Engineer: The target is a PTS EIIB type-4 domain-containing protein from Bacillota.

Target sequence: MTITLVRVDDRVIHGQIVARWSRFKPCNGILVIDDNIAQNPIQKKIFTNAAPTGVKVGVFTVNESIEKIKKAIDSKKSYFLIVKTPITLQKILEKGGDFGTDINVGPISAKVNGKTIAKNVTISEVEKSAFDFLEINGKNIQFQLIPDEKAAKWSRVKQNF

Starting minibinder: GAPFYVGDWWYKFFSVPHEGREYYLVIYYNLKSDSDLVAVELLNKKDYEKKKNKIRYLSLLQQ

Co-folded model of the target and the binder:
Amino acid sequence: MTITLVRVDDRVIHGQIVARWSRFKPCNGILVIDDNIAQNPIQKKIFTNAAPTGVKVGVFTVNESIEKIKKAIDSKKSYFLIVKTPITLQKILEKGGDFGTDINVGPISAKVNGKTIAKNVTISEVEKSAFDFLEINGKNIQFQLIPDEKAAKWSRVKQNF
Amino acid sequence: GAPFYVGDWWYKFFSVPHEGREYYLVIYYNLKSDSDLVAVELLNKKDYEKKKNKIRYLSLLQQ
């Protein structure tokens, strides 16, 4: 038991992610990795307070996350690793961190100059490059809004970019 | 503080001191809805206490 879910999701506060996904993947704790959230005391408190009862939440910068991810992997407890953007996962790898092979991708909000590549998924060129980087580094990237839905692989979804 | 449950809704009230100010917040969402209806509201102290007391009371009525 280690990191049981690595998810990119920019629209749902992690309490709903746990409510939906913990029935399929064990979760005792949540690692939220985001430099902006971790460095904003009010946003950090919002995210740490948004967890269901019995699930502990840590909010960390990318730099802080490297040790936290190692501890989670070596732990007998189960963790979700949640980020808002694939760029964060690329930065973790570039700093020598490793969160496993599988990446689950939820909604990514519309943005200026973004391209919609799947339902509720609009990405920029920088985000596309991050997904390509992750794929080249051996990650299995699957797009899936809810647990009961069939996942779509990045190799197919990227053709819509 | 501990969360409150009203029907299928989950509420958590908390405050954050920051730079000499106190920020009063409530997070709430539906436990059974598949929608992304999650709210984070920043309230003044008066409205925070009023809403918190109302939600606490409603939570107790259903027990």

Analyst: All the structures and mutation effects here are computed predictions, not measurements.

Engineer: Binder Pro3, in the first strand, only grazes target Thr53. In what direction, if any, would P3E move binding?

Analyst: Upward, by prediction, so this variant becomes the reference, the design we build on. Glu3 rests against target Pro52 and hydrogen-bonds to Thr53's backbone and side chain. Proline's ring cannot make those bonds, which probably explains the gain.

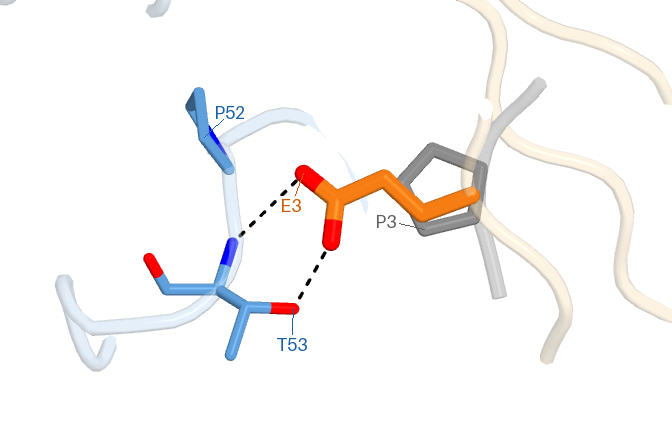
P3E beside target Pro52 and Thr53, with the old side chain gray, the new one orange and target residues blue. The close-ups each come from a single predicted structure, whose polar contacts are dashed; a bond that most other predictions lack is treated as absent in the text.

Engineer: Glu3 now holds target Thr53, while binder His18 meets target Ile42. Would E3H with H18V be a step backward?

Analyst: Yes, predicted binding worsens. Val18 still meets Ile42, and His3 keeps a bond to Thr53 but loses its backbone and Pro52. That looser hold may be responsible, though either mutation could contribute.

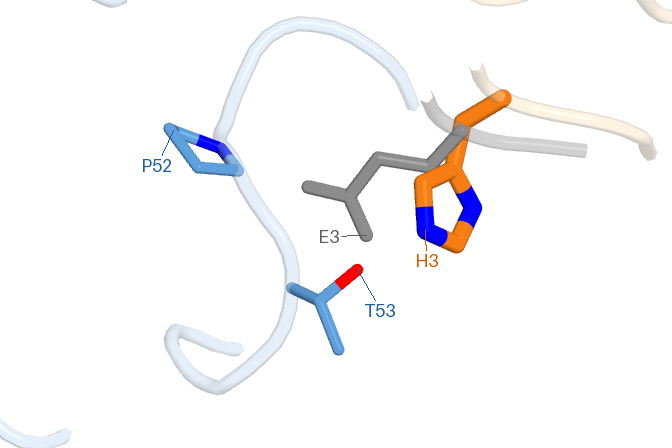
E3H with target Pro52 and Thr53.

Engineer: Binder Ile27, in the third strand, lies against target Ile46, Asn49 and Ala50. Does I27L do anything to binding at all?

Analyst: Yes, it is predicted to weaken it greatly. No reliable bound arrangement emerges, so there are no new contacts to read. Isoleucine's branch near the backbone may give a fit that leucine cannot copy.

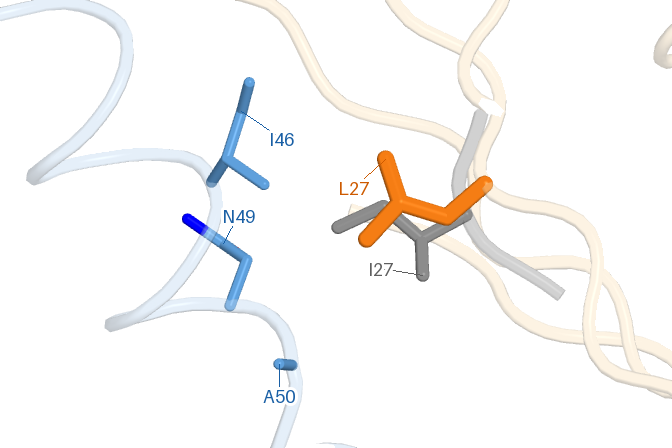
I27L with target Ile46, Asn49 and Ala50.

Engineer: On that strand, Leu25 touches target Ile46, and Asn30's backbone bonds to target Gln16. Suppose I introduce L25F and N30S. What happens?

Analyst: Modelled binding increases, and both mutations join the reference. Phe25 spans target Ile42 and Ile46, while Ser30 keeps the backbone bond. A broader ring plausibly covers this hydrophobic helix face better, but its effect isn't isolated.

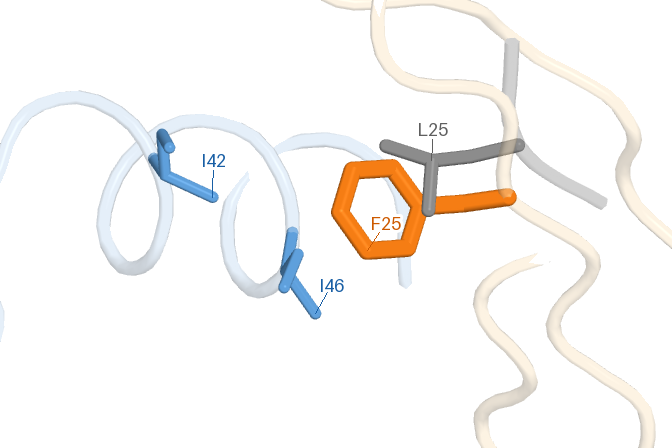
L25F with target Ile42 and Ile46.

Engineer: Binder Gly1 and Leu43, in loops, and Gln62, in the helix, have no lasting target contact. Would G1D, L43K and Q62S be a gain or a loss?

Analyst: A large predicted gain, and all three carry forward. Only Asp1 reaches the target, brushing Asn49. The binder shifts, however: its Phe14 gains target Lys45, and its Tyr29 trades target Gln16 for His14 and Val18. That repositioning may help, but the contacts don't reveal which mutation causes it.

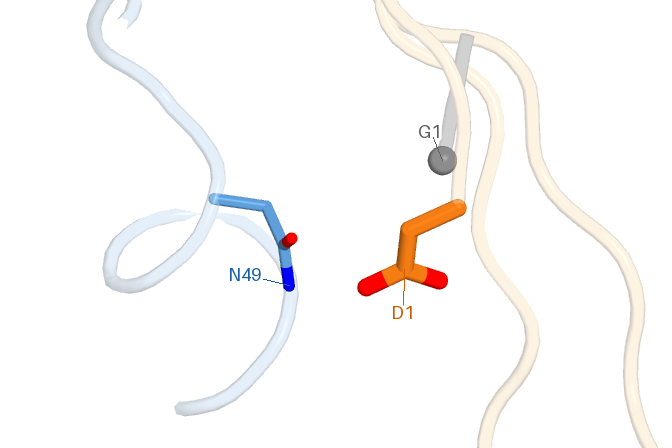
G1D with target Asn49.

Engineer: Binder Phe14, in the second strand, covers target Lys45, Ile46 and Asn49. Binder Phe25 meets target Ile42, and binder Ser35 pairs backbones with target Gly15. Which way would F14Y, F25M and S35L move binding?

Analyst: Sharply downward, in the prediction. Tyr14 retains only Asn49, Met25 moves to Ile46, and Leu35's backbone bonds to target Arg11 instead. Poorer coverage of the target helix is one plausible cause.

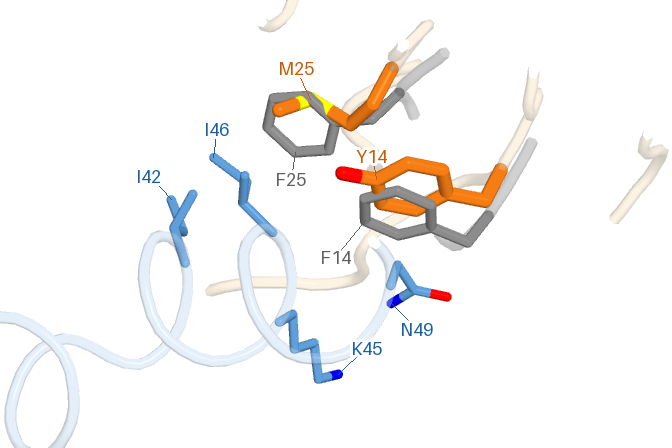
F14Y and F25M with target Ile42, Lys45, Ile46 and Asn49.

Engineer: Binder Val16 touches target Ile42 and Lys45, and Leu31, in a binder loop, touches target Val18 and Ala19. Would V16A with L31Y be a step backward?

Analyst: Yes, binding is expected to worsen. Tyr31 keeps leucine's partners, but Ala16 no longer reaches Ile42. The shortened side chain is the likelier culprit, though the pair leaves that open.

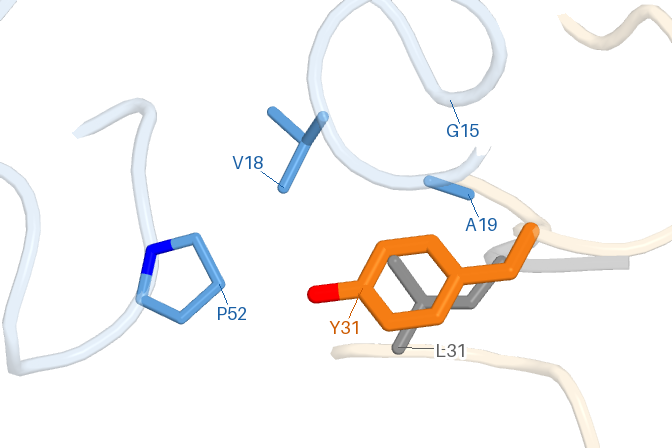
L31Y with target Gly15, Val18, Ala19 and Pro52.

Engineer: Binder Glu3 bonds to target Thr53, and binder Phe14 sits on the target helix around Ile46. Do E3N and F14R affect binding at all?

Analyst: Yes, they severely weaken predicted binding. The binder cannot be placed with confidence, so its contacts are unknown. Asparagine may be too short for Thr53, and arginine puts a positive charge near target Lys45.

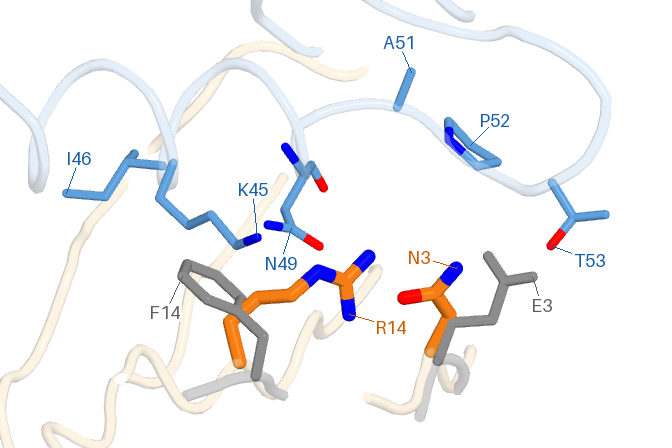
F14R and E3N, overlaid on the reference pose, with target Lys45, Ile46, Asn49 and Thr53.

Engineer: Binder Leu37, in a loop, contacts target Ala50, and Ala39, in the binder's fourth strand, contacts target Ile46. What happens if I introduce L37P and A39I, plus E3L opposite target Thr53?

Analyst: Computed binding decreases greatly. Leu3 merely skims Thr53. Pro37 leaves Ala50 for target Ile13, which Ile39 also reaches while keeping Ile46. The new hydrophobic contacts apparently cannot offset the losses, and proline may also strain the loop.

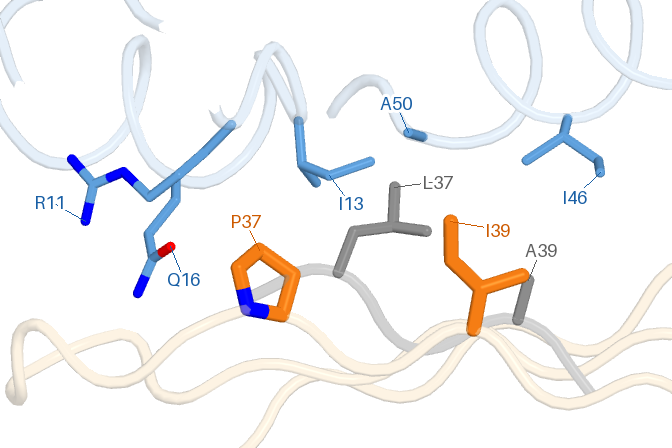
L37P and A39I with target Ile13, Ile46 and Ala50.

Engineer: Would E3L alone, replacing target Thr53's hydrogen-bond partner, be a gain or a loss?

Analyst: A large predicted loss. Leucine's side chain cannot hydrogen-bond and hardly meets Thr53. This isolates position 3 and suggests that glutamate's polar tip anchors the binder to that target loop.

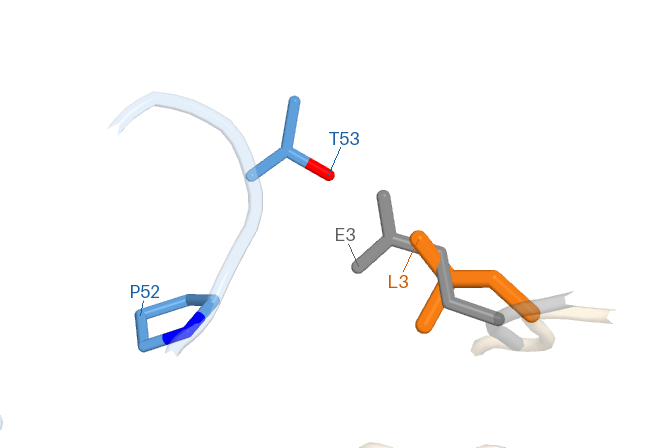
E3L with target Pro52 and Thr53.

Engineer: In what direction would F14D move binding, given the ring's contacts with target Lys45, Ile46 and Asn49?

Analyst: Steeply downward, as modelled. Asp14 loses Ile46 and only brushes the others. No salt bridge to Lys45 appears, so this patch seems to want a broad nonpolar surface more than an opposite charge.

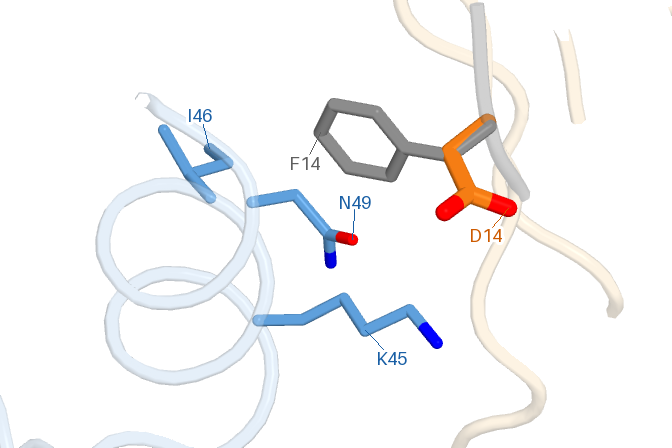
F14D with target Lys45, Ile46 and Asn49.

Engineer: On the binder, Ser30 grazes target Gly15, Leu31 meets target Val18 and Ala19, and Asp36 forms a salt bridge with target Arg11. Would S30H, L31W and D36S be a step backward?

Analyst: Yes, predicted binding worsens. His30 still grazes Gly15, Trp31 loses Val18, and Ser36 replaces the salt bridge with a hydrogen bond. Lost charge pairing or poorer packing could each account for it.

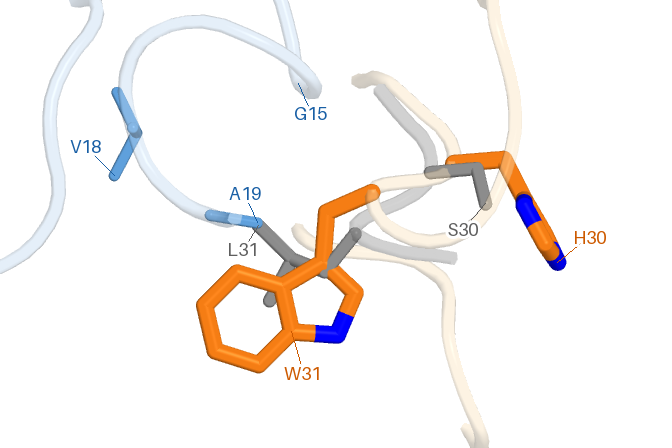
L31W and S30H with target Gly15, Val18 and Ala19.

Engineer: Binder Tyr29 nestles against target His14, Gly15 and Val18 and bonds to Ala50's backbone. Binder Tyr5 skims target Pro52, and binder Ser15 has no stable partner. Do Y5F, S15T and Y29W do anything to binding?

Analyst: Yes, they weaken it in the prediction. Trp29 keeps the Ala50 bond but swaps His14 for Pro52, and binder Leu31 loses Val18. Phe5 and Thr15 touch the target only faintly. The larger ring may crowd its neighbors, though it isn't tested alone.

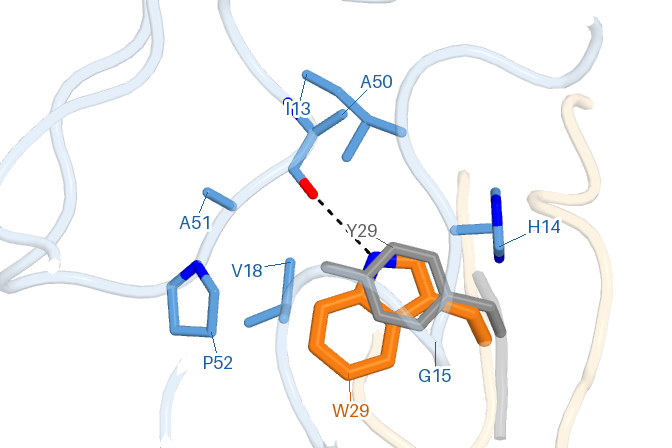
Y29W with target His14, Gly15, Val18, Ala50 and Pro52.

Engineer: Binder Leu37 rests on target Ala50. Say I introduce L37I. What happens to binding?

Analyst: It is predicted to fall sharply. Ile37 makes only glancing contact with target Arg11, Ile13 and Ala50. Binder Tyr29 loses target His14 and Val18, and binder Phe14 loses target Lys45. Moving one branch appears to disturb how the whole binder sits.

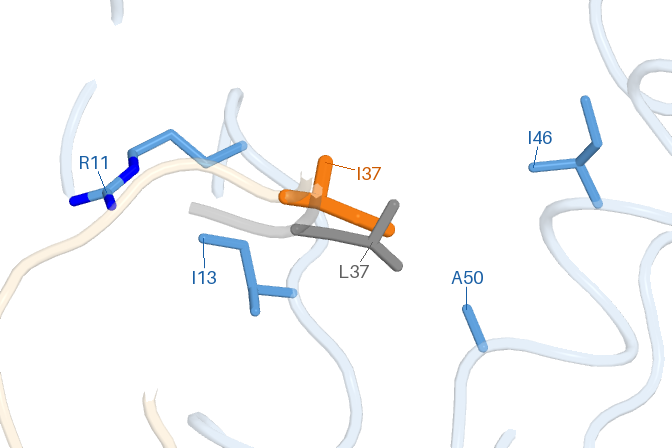
L37I with target Arg11, Ile13, Ile46 and Ala50.

Engineer: Binder Asp34 pairs its charge with target Arg11 and touches Gln16, while binder Phe14 covers target Lys45, Ile46 and Asn49. Would F14I with D34P be a gain or a loss?

Analyst: A predicted loss. Ile14 misses Lys45, and Pro34 gives up the salt bridge and scarcely reaches Gln16. Either could matter. Keeping hydrophobic contact with Ile46 may be why this costs less than F14D.

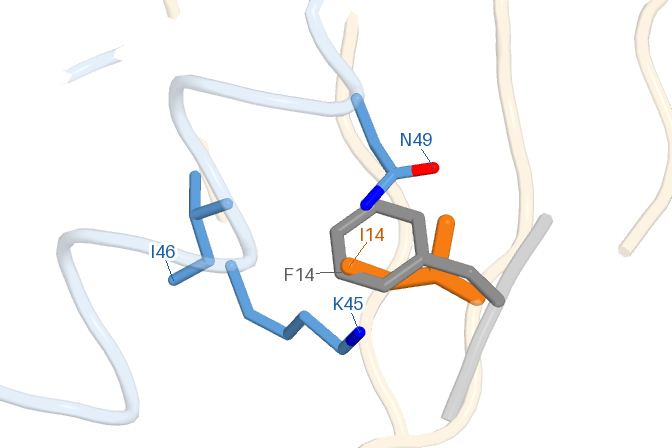
F14I with target Lys45, Ile46 and Asn49.

Engineer: Binder Asp1 just brushes target Asn49. In what direction, if any, would D1A move binding?

Analyst: No direction; predicted binding stays about the same, and the reference keeps Asp1. Ala1 brushes Asn49 too, so an acidic side chain seems unnecessary at this terminus.

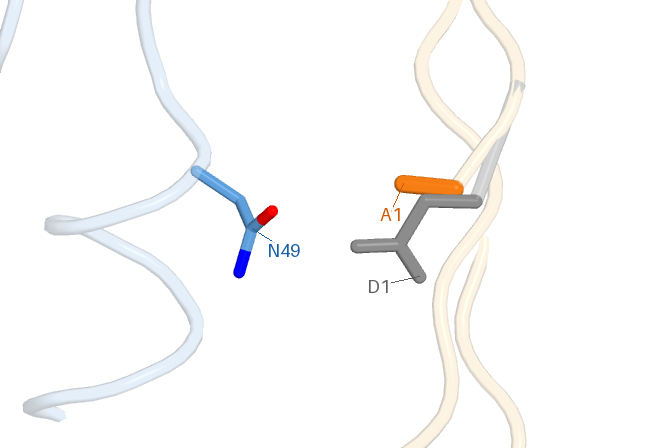
D1A with target Asn49.

Engineer: Binder Trp10, in the second strand, lies across target Ala50, Ala51 and Pro52, and binder Ser30 grazes target Gly15. Would W10R with S30D be a step backward?

Analyst: Yes, modelled binding worsens. Arg10 keeps Pro52 and hydrogen-bonds to the target backbone at Asn49, Ala50 and Ala51, while Asp30 still grazes Gly15. Those bonds compete with water and may not repay the lost ring, although Asp30 could share the blame.

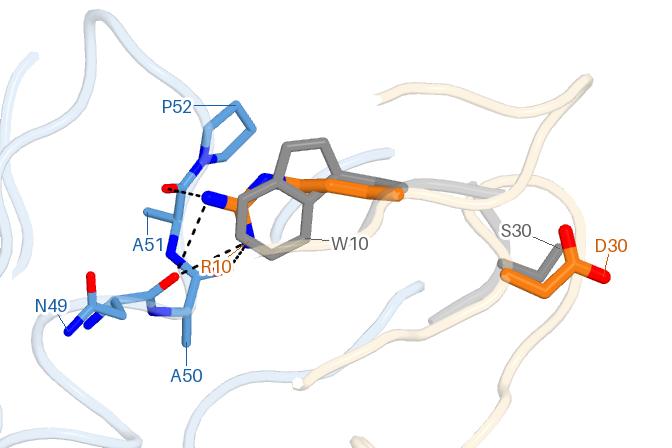
W10R and S30D with target Asn49, Ala50, Ala51 and Pro52.

Engineer: Would W10V alone, replacing the ring over that same target loop, be a gain or a loss?

Analyst: A heavy loss, by prediction. Val10 has no persistent target contact. Being hydrophobic is apparently not enough here without the reach to cover the loop.

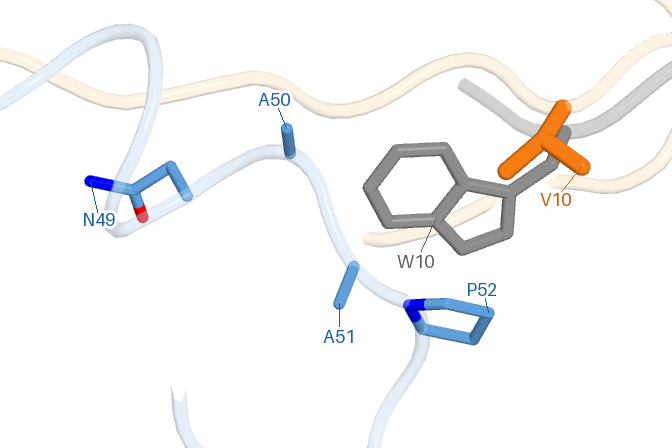
W10V with target Asn49, Ala50, Ala51 and Pro52.

Engineer: Binder Glu3 holds target Thr53, binder Tyr29 bridges target His14, Gly15, Val18 and Ala50, and binder Asn44 has no steady partner. Do E3P, Y29I and N44S change binding at all?

Analyst: Yes, they greatly weaken computed binding. Pro3 and Ile29 lose their positions' hydrogen bonds and touch only lightly, while Ser44 stays uninvolved. Loosening both sites probably explains the drop, though their shares can't be separated.

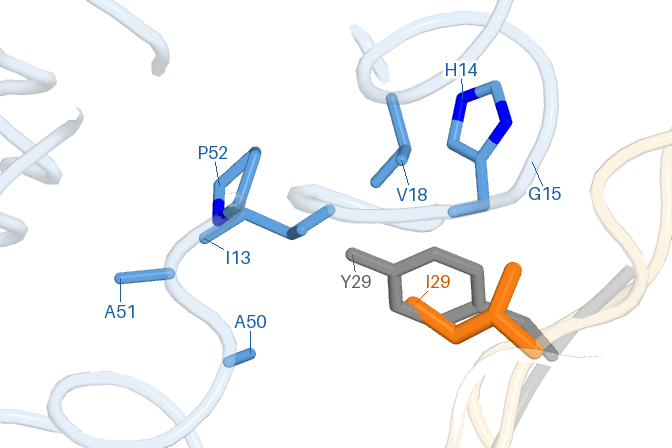
Y29I with target His14, Gly15, Val18 and Ala50.

Engineer: Which design comes out best overall?

Analyst: The one carrying G1D, P3E, L25F, N30S, L43K and Q62S. It is predicted to bind far better than the start, with a confidently modelled interface.

Final sequence: DAEFYVGDWWYKFFSVPHEGREYYFVIYYSLKSDSDLVAVELKNKKDYEKKKNKIRYLSLLSQ

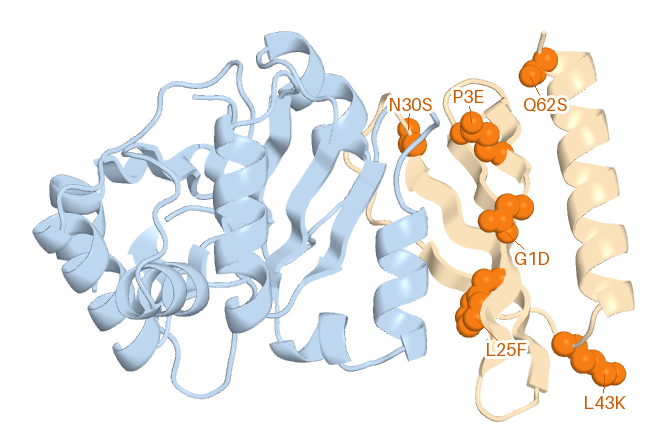
The final complex, with the target pale blue, the binder pale orange and side chains that differ from the start as orange spheres.

Engineer: What does this target want from a binder?

Analyst: The predictions favor glutamate at binder position 3 to hydrogen-bond with target Thr53, tryptophan at 10 across the target's Ala50 to Pro52 loop, and phenylalanine at 14 against target Lys45, Ile46 and Asn49. Near target Ala50, they favor exact hydrophobic shapes: isoleucine at 27 and leucine at 37. Single mutations support each choice.

Less certainly, since the evidence comes from combined mutations, they favor binder Val16 and Phe25 on target Ile42, binder Tyr29 and Leu31 around target Val18, and aspartates at 34 and 36 facing target Arg11. Position 1 tolerates alanine.

They argue against a nonpolar side chain at 3, a small one at 10, a charge at 14, and treating leucine and isoleucine as interchangeable at 27 or 37.